Mutational analysis of a nanobody designed against a GIY-YIG nuclease

The target was a GIY-YIG nuclease from Alphaproteobacteria, possibly a single domain of the protein.

Target sequence: MSGGWVYIMTNRPDGTLYIGVTADLARRAFQHREPVGEGFTKRYGLRMLIWAEWHDSILLAIQREKTINHWRRSWKVALIVKNNPTWANLYGSLNI

Starting nanobody (VHH), numbered sequentially: DVQLVESGGGLVQPGGSLRLSCAASGRSFRHRTMGWFRQAPGKAREFVVAINLFGSTHDAVSLEGRFTISRDNAKNTVYLQINSLRPEDTAVYYCASQKPVIGIPDLTVDTFPYWGQGTLVTVSS

Predicted starting complex, target first:
């Protein structure tokens, strides 16, 4: 079974968080930044990729995403700042 | 977890070249930033060069581009090409890996939790 990324988008440091799962992080992050389409990320301008974690199984990535989604916000923030304390936008690191 | 085993060290003449290899075992190799560090006798371990999961590289400015990293995801292997070797390049060279998480901002010993045992490179003086 193919692997997948669990990832987090935001609009600003300590801003609104969206957690998702994808097999293709570069394409999905690009879609979140495009003006086309609909949904939560467009409504709140969630254009910053601030965290992503690879899992060797897409099912495990989905489980991880569901787990993180149920966490208290403070736990989600702690997860992000552990490796990205400045809330840097990591989209530019995705050499498409 | 990933296990790393370096090879290719040895004795070389000044001005020569050497290619080090790092075989990785374990999962998620292609989704990790990989790096090379070195430690000369009596000195702290220092950053040499790294390559992220997308193929972008970053090297220590003081090494003047003499150190080139590459990766072969099909073989789970990282390489270090060292050119124009100098006596001050004598050190134990370590392969290291970050977690398979993007956005780790620093290329320092503290952000690389996985290390090989090292391979000795000696440049005759």
């Amino acid at each position: 079974m193919s692997g997948g990324w669990v990832y987090i988008m935001t609009n600003r440091p300590d801003g609104t968080l969206y957690i998702g799962v994808t097999a293709d992080l570069a394409r999905r992050a690009f879609q979140h930044r495009e003006p086309v389409g609909e949904g939560f990320t467009k409504r709140y301008g969630l254009r910053m990729l601030i965290w992503a974690e690879w899992h060797d199984s897409i099912l495990l990535a989905i489980q991880r995403e569901k787990t993180i989604n149920h966490w208290r916000r403070s736990w989600k923030v702690a997860l992000i700042v552990k490796n990205n304390p400045t809330w840097a936008n990591l989209y530019g690191s995705l050499n498409i | 977890d990933v296990q790393l085993v370096e090879s290719g060290g040895g004795l070389v003449q000044p001005g020569g070249s050497l290619r080090l290899s790092c075989a990785a075992s374990g999962r998620s190799f292609r989704h990790r930033t990989m790096g090379w560090f070195r430690q000369a006798p009596g000195k702290a371990r220092e950053f040499v060069v790294a390559i992220n999961l997308f193929g972008s590289t970053h090297d220590a400015v003081s090494l003047e581009g003499r150190f080139t990293i590459s990766r072969d995801n099909a073989k789970n292997t990282v390489y270090l090409q060292i050119n124009s070797l100098r006596p001050e390049d004598t050190a134990v060279y370590y392969c290291a890996s970050q977690k398979p998480v993007i956005g780790i901002p620093d290329l320092t010993v503290d952000t690389f939790p996985y290390w090989g045992q090292g391979t000795l490179v000696t440049v005759s003086s």

All structures and binding effects described here were predicted by computation, not measured.

The first design, L53F/S56T/P100L, outperformed the starting nanobody in silico and became the parent. The starting sequence had no reliable docking position, whereas this one settled with L100 of CDR3 against target W5. F53 and T56 in CDR2 made no persistent contact. Leucine plausibly offered the tryptophan ring a suitable nonpolar partner, but its effect was not isolated.

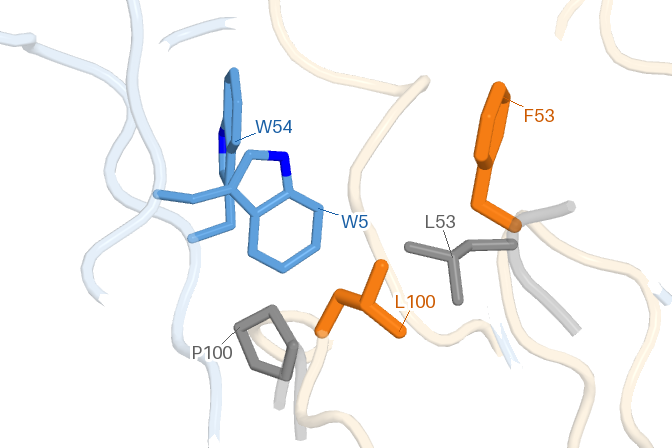
P100L and L53F near target W5 and W54, with old side chains in gray, new ones in orange and target residues in blue. These views use one predicted model apiece and draw its polar contacts as dashes; the text goes by what most predictions agree on, which may be fewer bonds.

With S28F/V101W/I102V, computed binding went down. In the parent, S28 of CDR1 hydrogen-bonded to target D56, while in CDR3, V101 touched target N83 and I102 rested on target W5, A52 and L90. The variant could not be placed reliably. Loss of the serine hydroxyl, added bulk at 101 or a shorter side chain at 102 could each have contributed.

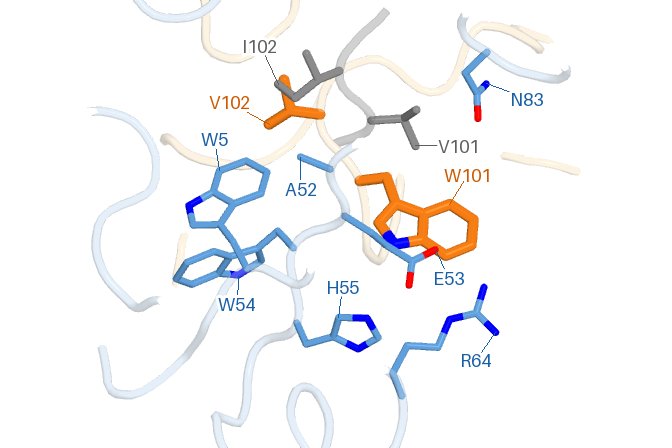
I102V and V101W laid onto the parent's pose, near target W5, A52, E53, W54 and N83.

The single mutation H31Y was strongly disfavored by the calculation. H31 in CDR1 had packed against target W5 and W54, and tyrosine left the nanobody without a dependable pose. Both side chains are aromatic, so the tryptophans seemed to need something more specific, perhaps histidine's compact size or its ring nitrogens.

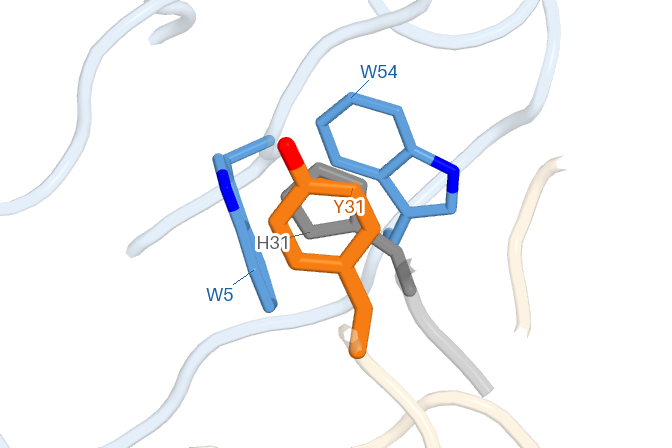
H31Y beside target W5 and W54.

H31W/R32N/K99I was expected to be a much weaker binder than the parent. It replaced the histidine with a larger ring, removed the charge that let R32 form a salt bridge with target D56, and altered K99, which only grazed target E53, W54 and H55. No convincing complex emerged. This fitted a preference for histidine at 31, although the other mutations may have mattered too.

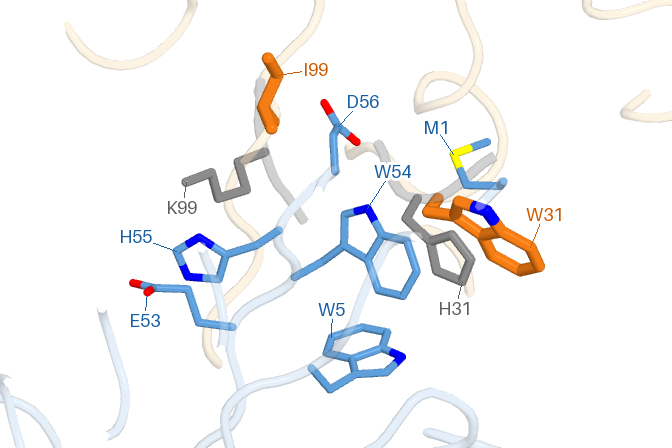
H31W and K99I laid onto the parent's pose, near target W5, E53, W54, H55 and D56.

F54G/V101I/I102V underperformed in silico, and its placement was uncertain. Glycine removed the CDR2 ring that had covered target W5 and L94. The CDR3 mutations lengthened the side chain facing target N83 and shortened the one on target W5, A52 and L90. Reduced hydrophobic coverage of W5 was a possible explanation.

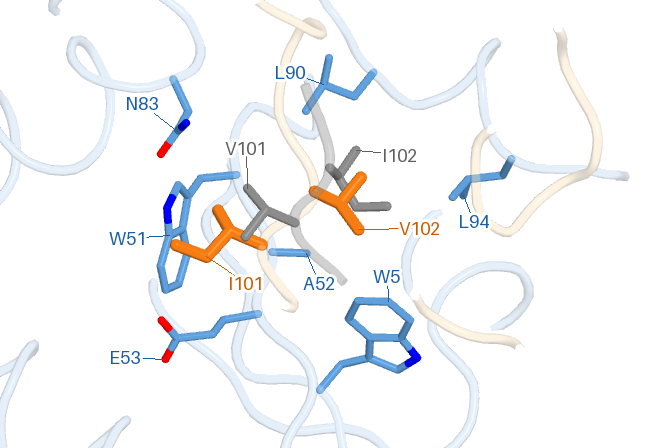
I102V and V101I with target W5, A52, N83, L90 and their neighbors.

Computed binding fell sharply for H31L/T56L/D106S, which also lacked a reliable pose. In the parent, T56 had no lasting contact and D106 only brushed target N83. Suspicion therefore fell mainly on leucine replacing the histidine ring against target W5 and W54, though this was not tested alone.

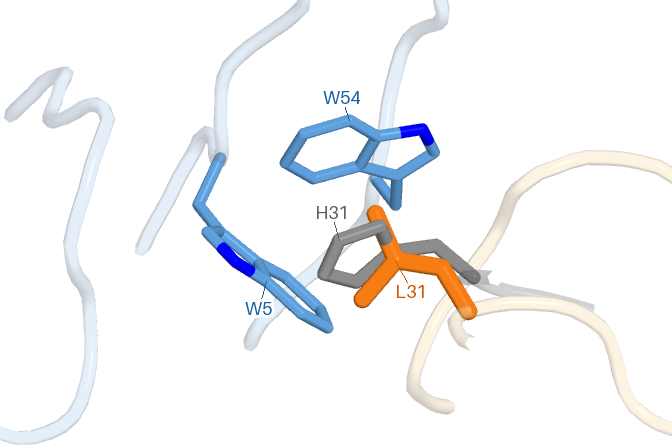
H31L laid onto the parent's pose, beside target W5 and W54.

The calculation favored F54V/G103L/I104P, which became the parent. V54 kept the contact with target L94 but left W5, and L103 packed on target N83 where glycine had hardly reached. I104 had made backbone hydrogen bonds to target N83 and touched P85, whereas P104 lay against target N84, A88 and L90.

The pose shifted as well. Binder F53 now packed on target W5 and L94, and binder N52 hydrogen-bonded to the backbone of target S93. The R32 salt bridge to target D56 was lost, as was the contact of L100 with target W5. The new packing apparently outweighed these losses, but no single mutation could be credited.

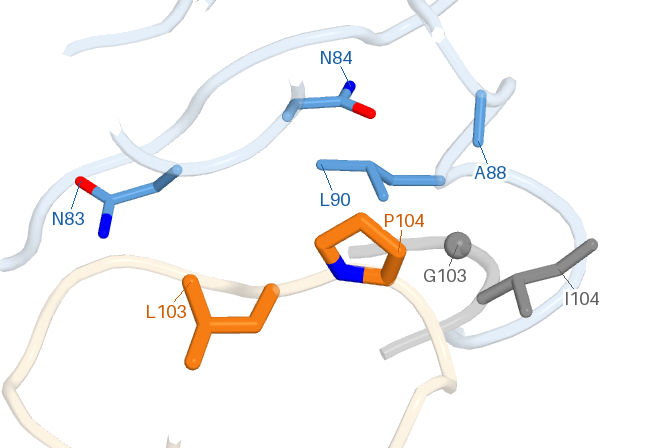
I104P and G103L near target N83, N84, A88 and L90, with the old binder laid onto the new pose.

P104V lowered computed binding. Proline had fitted against target N84, A88 and L90, while valine held no stable contact. Since both are small and nonpolar, the difference probably lay in the proline ring and the backbone bend it imposes on CDR3.

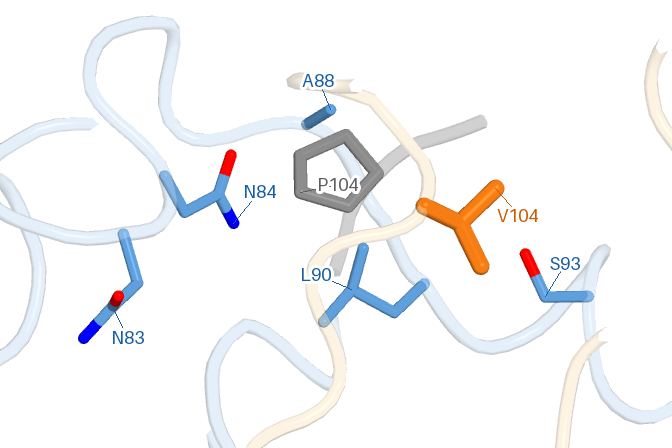
P104V with target N83, N84, A88, L90 and S93.

H31Y/N52D/L100S fell far below the parent in silico and gave no trustworthy pose. Besides repeating H31Y, it replaced the amide of N52, which had bonded to the backbone of target S93, with a carboxylate that normally cannot donate a hydrogen bond. It also shrank L100, which packed on target W54 and paired with its backbone. H31Y alone had been very costly in an earlier parent, so the cost of the other mutations remained unclear.

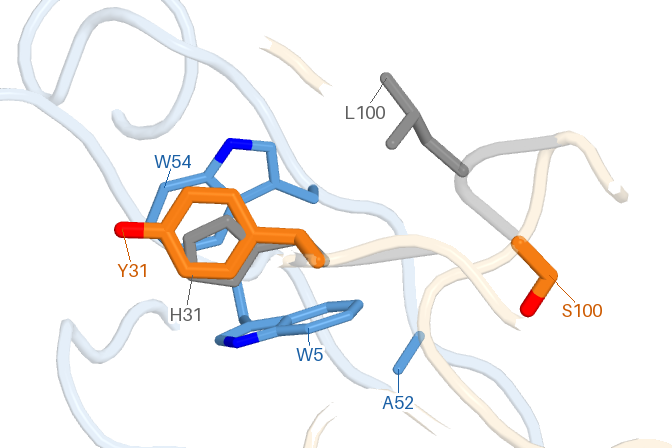
H31Y and L100S laid onto the parent's pose, near target W5, A52 and W54.

L107F raised computed binding by a large margin and was carried forward. Neither leucine nor phenylalanine at this CDR3 position touched the target consistently, so the contacts did not explain the gain. The aromatic ring may have supported the loop from within the nanobody.

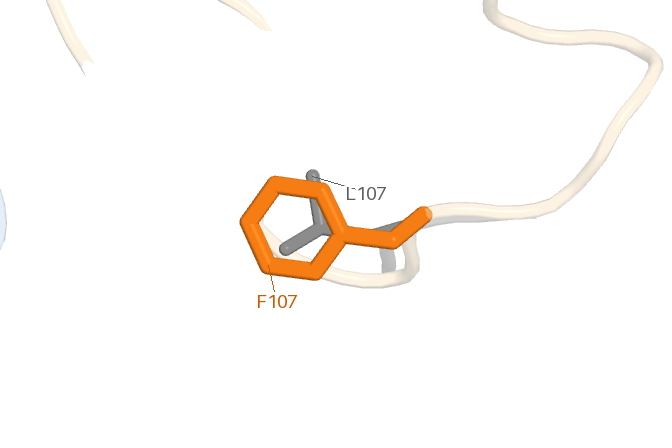
L107F, with no target residue close enough to be drawn.

F53L/L100P/L103G, which restored three starting residues, was strongly disfavored by the calculation. In the parent, F53 covered target W5 and L94, L100 lay along target W54, and L103 met target N83. The variant had no well-defined pose. Each reversion removed nonpolar surface, and proline, which lacks a backbone NH, may also have disturbed pairing with the target strand.

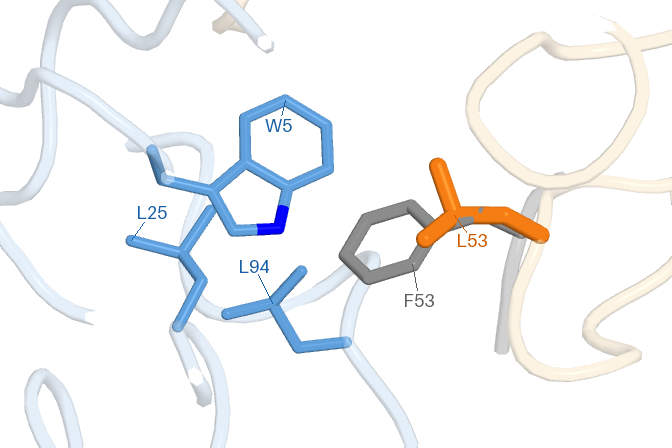
F53L laid onto the parent's pose, near target W5, L25 and L94.

L100D was expected to be a far weaker binder. Aspartate kept neither the packing on target W54 nor the backbone hydrogen bond to it, and the adjacent V101 lost contact with target W51. A short, charged side chain probably suited the tryptophan poorly and loosened this stretch of CDR3.

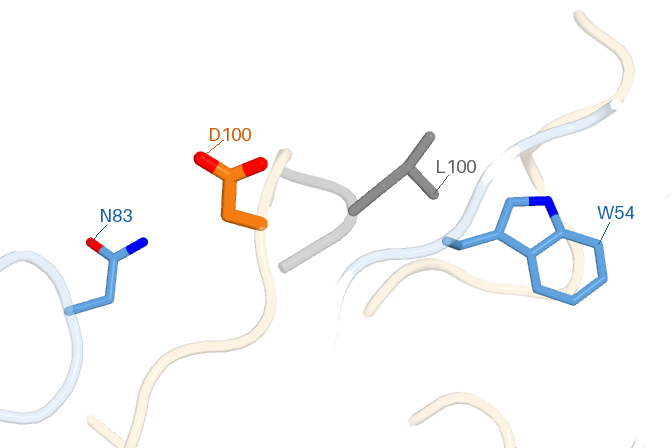
L100D with target W54 and N83.

Computed binding also dropped steeply with I102A. Isoleucine had packed among target W5, A52 and L90 while bonding backbone to backbone with A52. Alanine retained only a glancing contact with L90, and V101 again parted from target W51. The larger side chain appeared to anchor the loop, holding its backbone against the target strand.

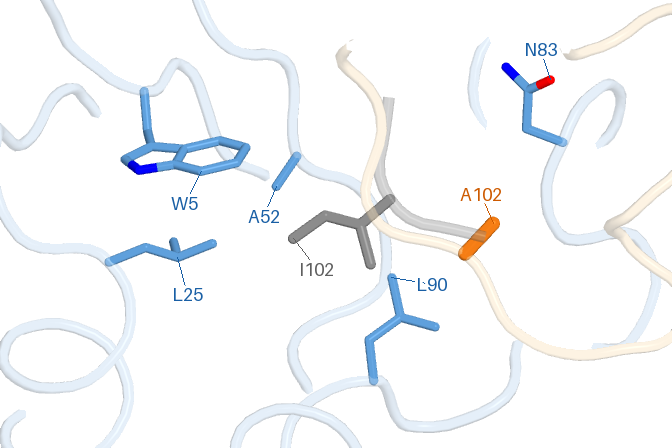
I102A with target W5, L25, A52, N83 and L90.

S28G/F53R/L100F underperformed badly in silico and could not be docked with confidence. It removed the hydroxyl that bonded to target D56, put a charge where F53 had covered target W5 and L94, and enlarged the residue on target W54. Because the mutations came together, the result did not show whether phenylalanine alone could serve at 100.

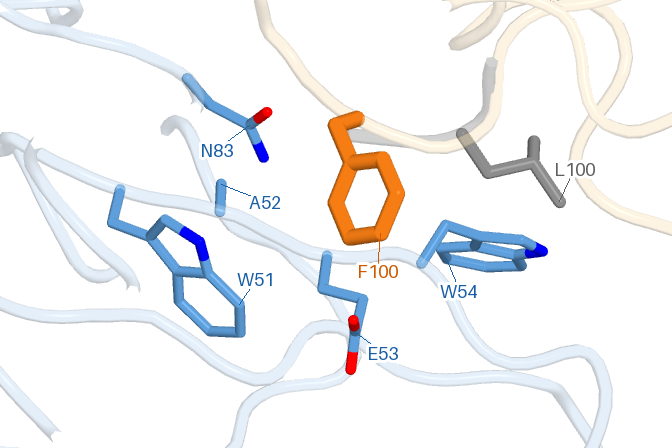
L100F laid onto the parent's pose, near target W51, A52, E53, W54 and N83.

K99G was favored by the calculation and became the parent. Neither lysine nor glycine at this CDR3 position had a persistent target contact, leaving the cause unresolved. Glycine's flexibility may have helped the following residues lie along the target strand.

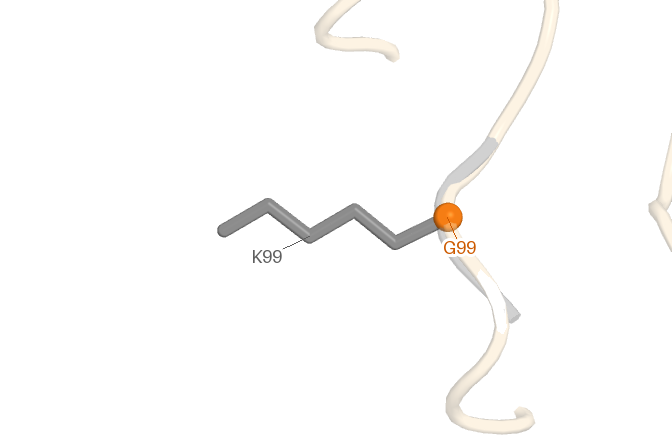
K99G, with no target residue close enough to be drawn.

V101I left computed binding essentially unchanged, and the parent was retained. Valine packed on target W51, E53 and N83, while isoleucine kept E53 and N83 but not W51. The site seemed to accept either branched side chain, with no benefit from the extra carbon.

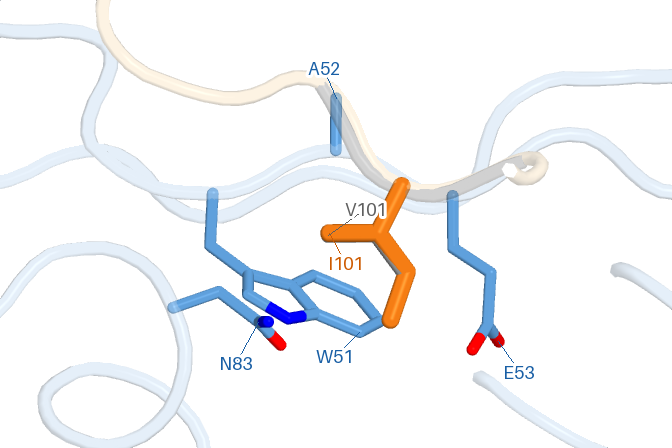
V101I with target W51, A52, E53 and N83.

L103T performed about as well as the parent in silico and was not adopted. Leucine packed on target N83, whereas threonine only skimmed N83 and L90. Close packing by this side chain therefore appeared to add little.

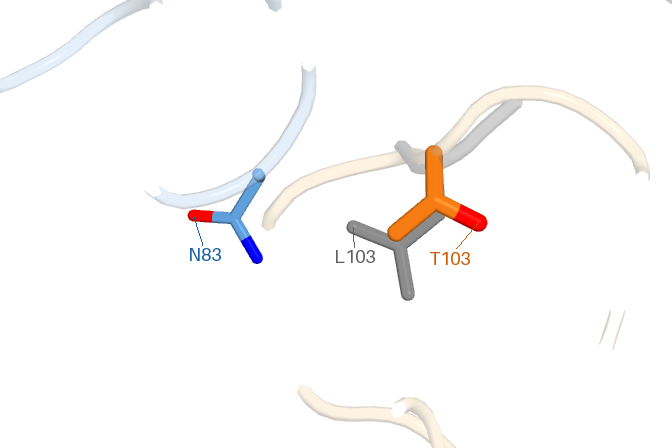
L103T beside target N83.

The best design overall was the parent established by K99G, carrying L53F/F54V/S56T/K99G/P100L/G103L/I104P/L107F. It had a confidently modelled interface and was expected to be a much stronger binder than the starting nanobody.

Best sequence: DVQLVESGGGLVQPGGSLRLSCAASGRSFRHRTMGWFRQAPGKAREFVVAINFVGTTHDAVSLEGRFTISRDNAKNTVYLQINSLRPEDTAVYYCASQGLVILPPDFTVDTFPYWGQGTLVTVSS

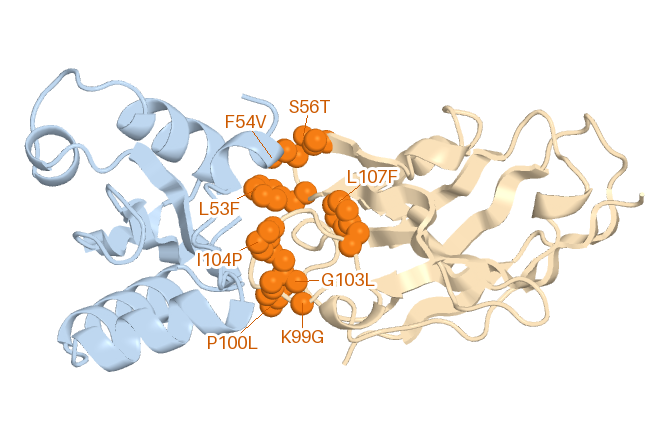
The whole final complex, with the target in pale blue, the binder in pale orange and side chains that differ from the start as orange spheres.

Overall, the predictions favored nonpolar coverage of the target surface around W5, W54, L90 and L94, together with backbone pairing between CDR3 and the strand containing target A52 and W54. Single mutations gave the clearest support to four binder residues: a compact H31 ring on target W5 and W54, a hydrophobic L100 on target W54, a bulky aliphatic I102 among target W5, A52 and L90, and a rigid P104 against target N84, A88 and L90. Binder F107 and G99 were also favored, despite lacking steady target contacts.

The remaining contacts were modelled in the best design but not tested singly. Binder F53 covered target W5, L25 and L94, and V54 packed on target L94. Among polar contacts, binder R27 formed a salt bridge and S28 a hydrogen bond with target D56, binder N52 bonded to the backbone of target S93, and binder T56 to the backbones of target S93 and N95.

The calculations tolerated valine or isoleucine at binder position 101 and leucine or threonine at 103. They argued against tyrosine at 31, aspartate at 100, alanine at 102 and valine at 104, and no design that replaced H31 or shortened I102 was predicted to bind as well as its parent.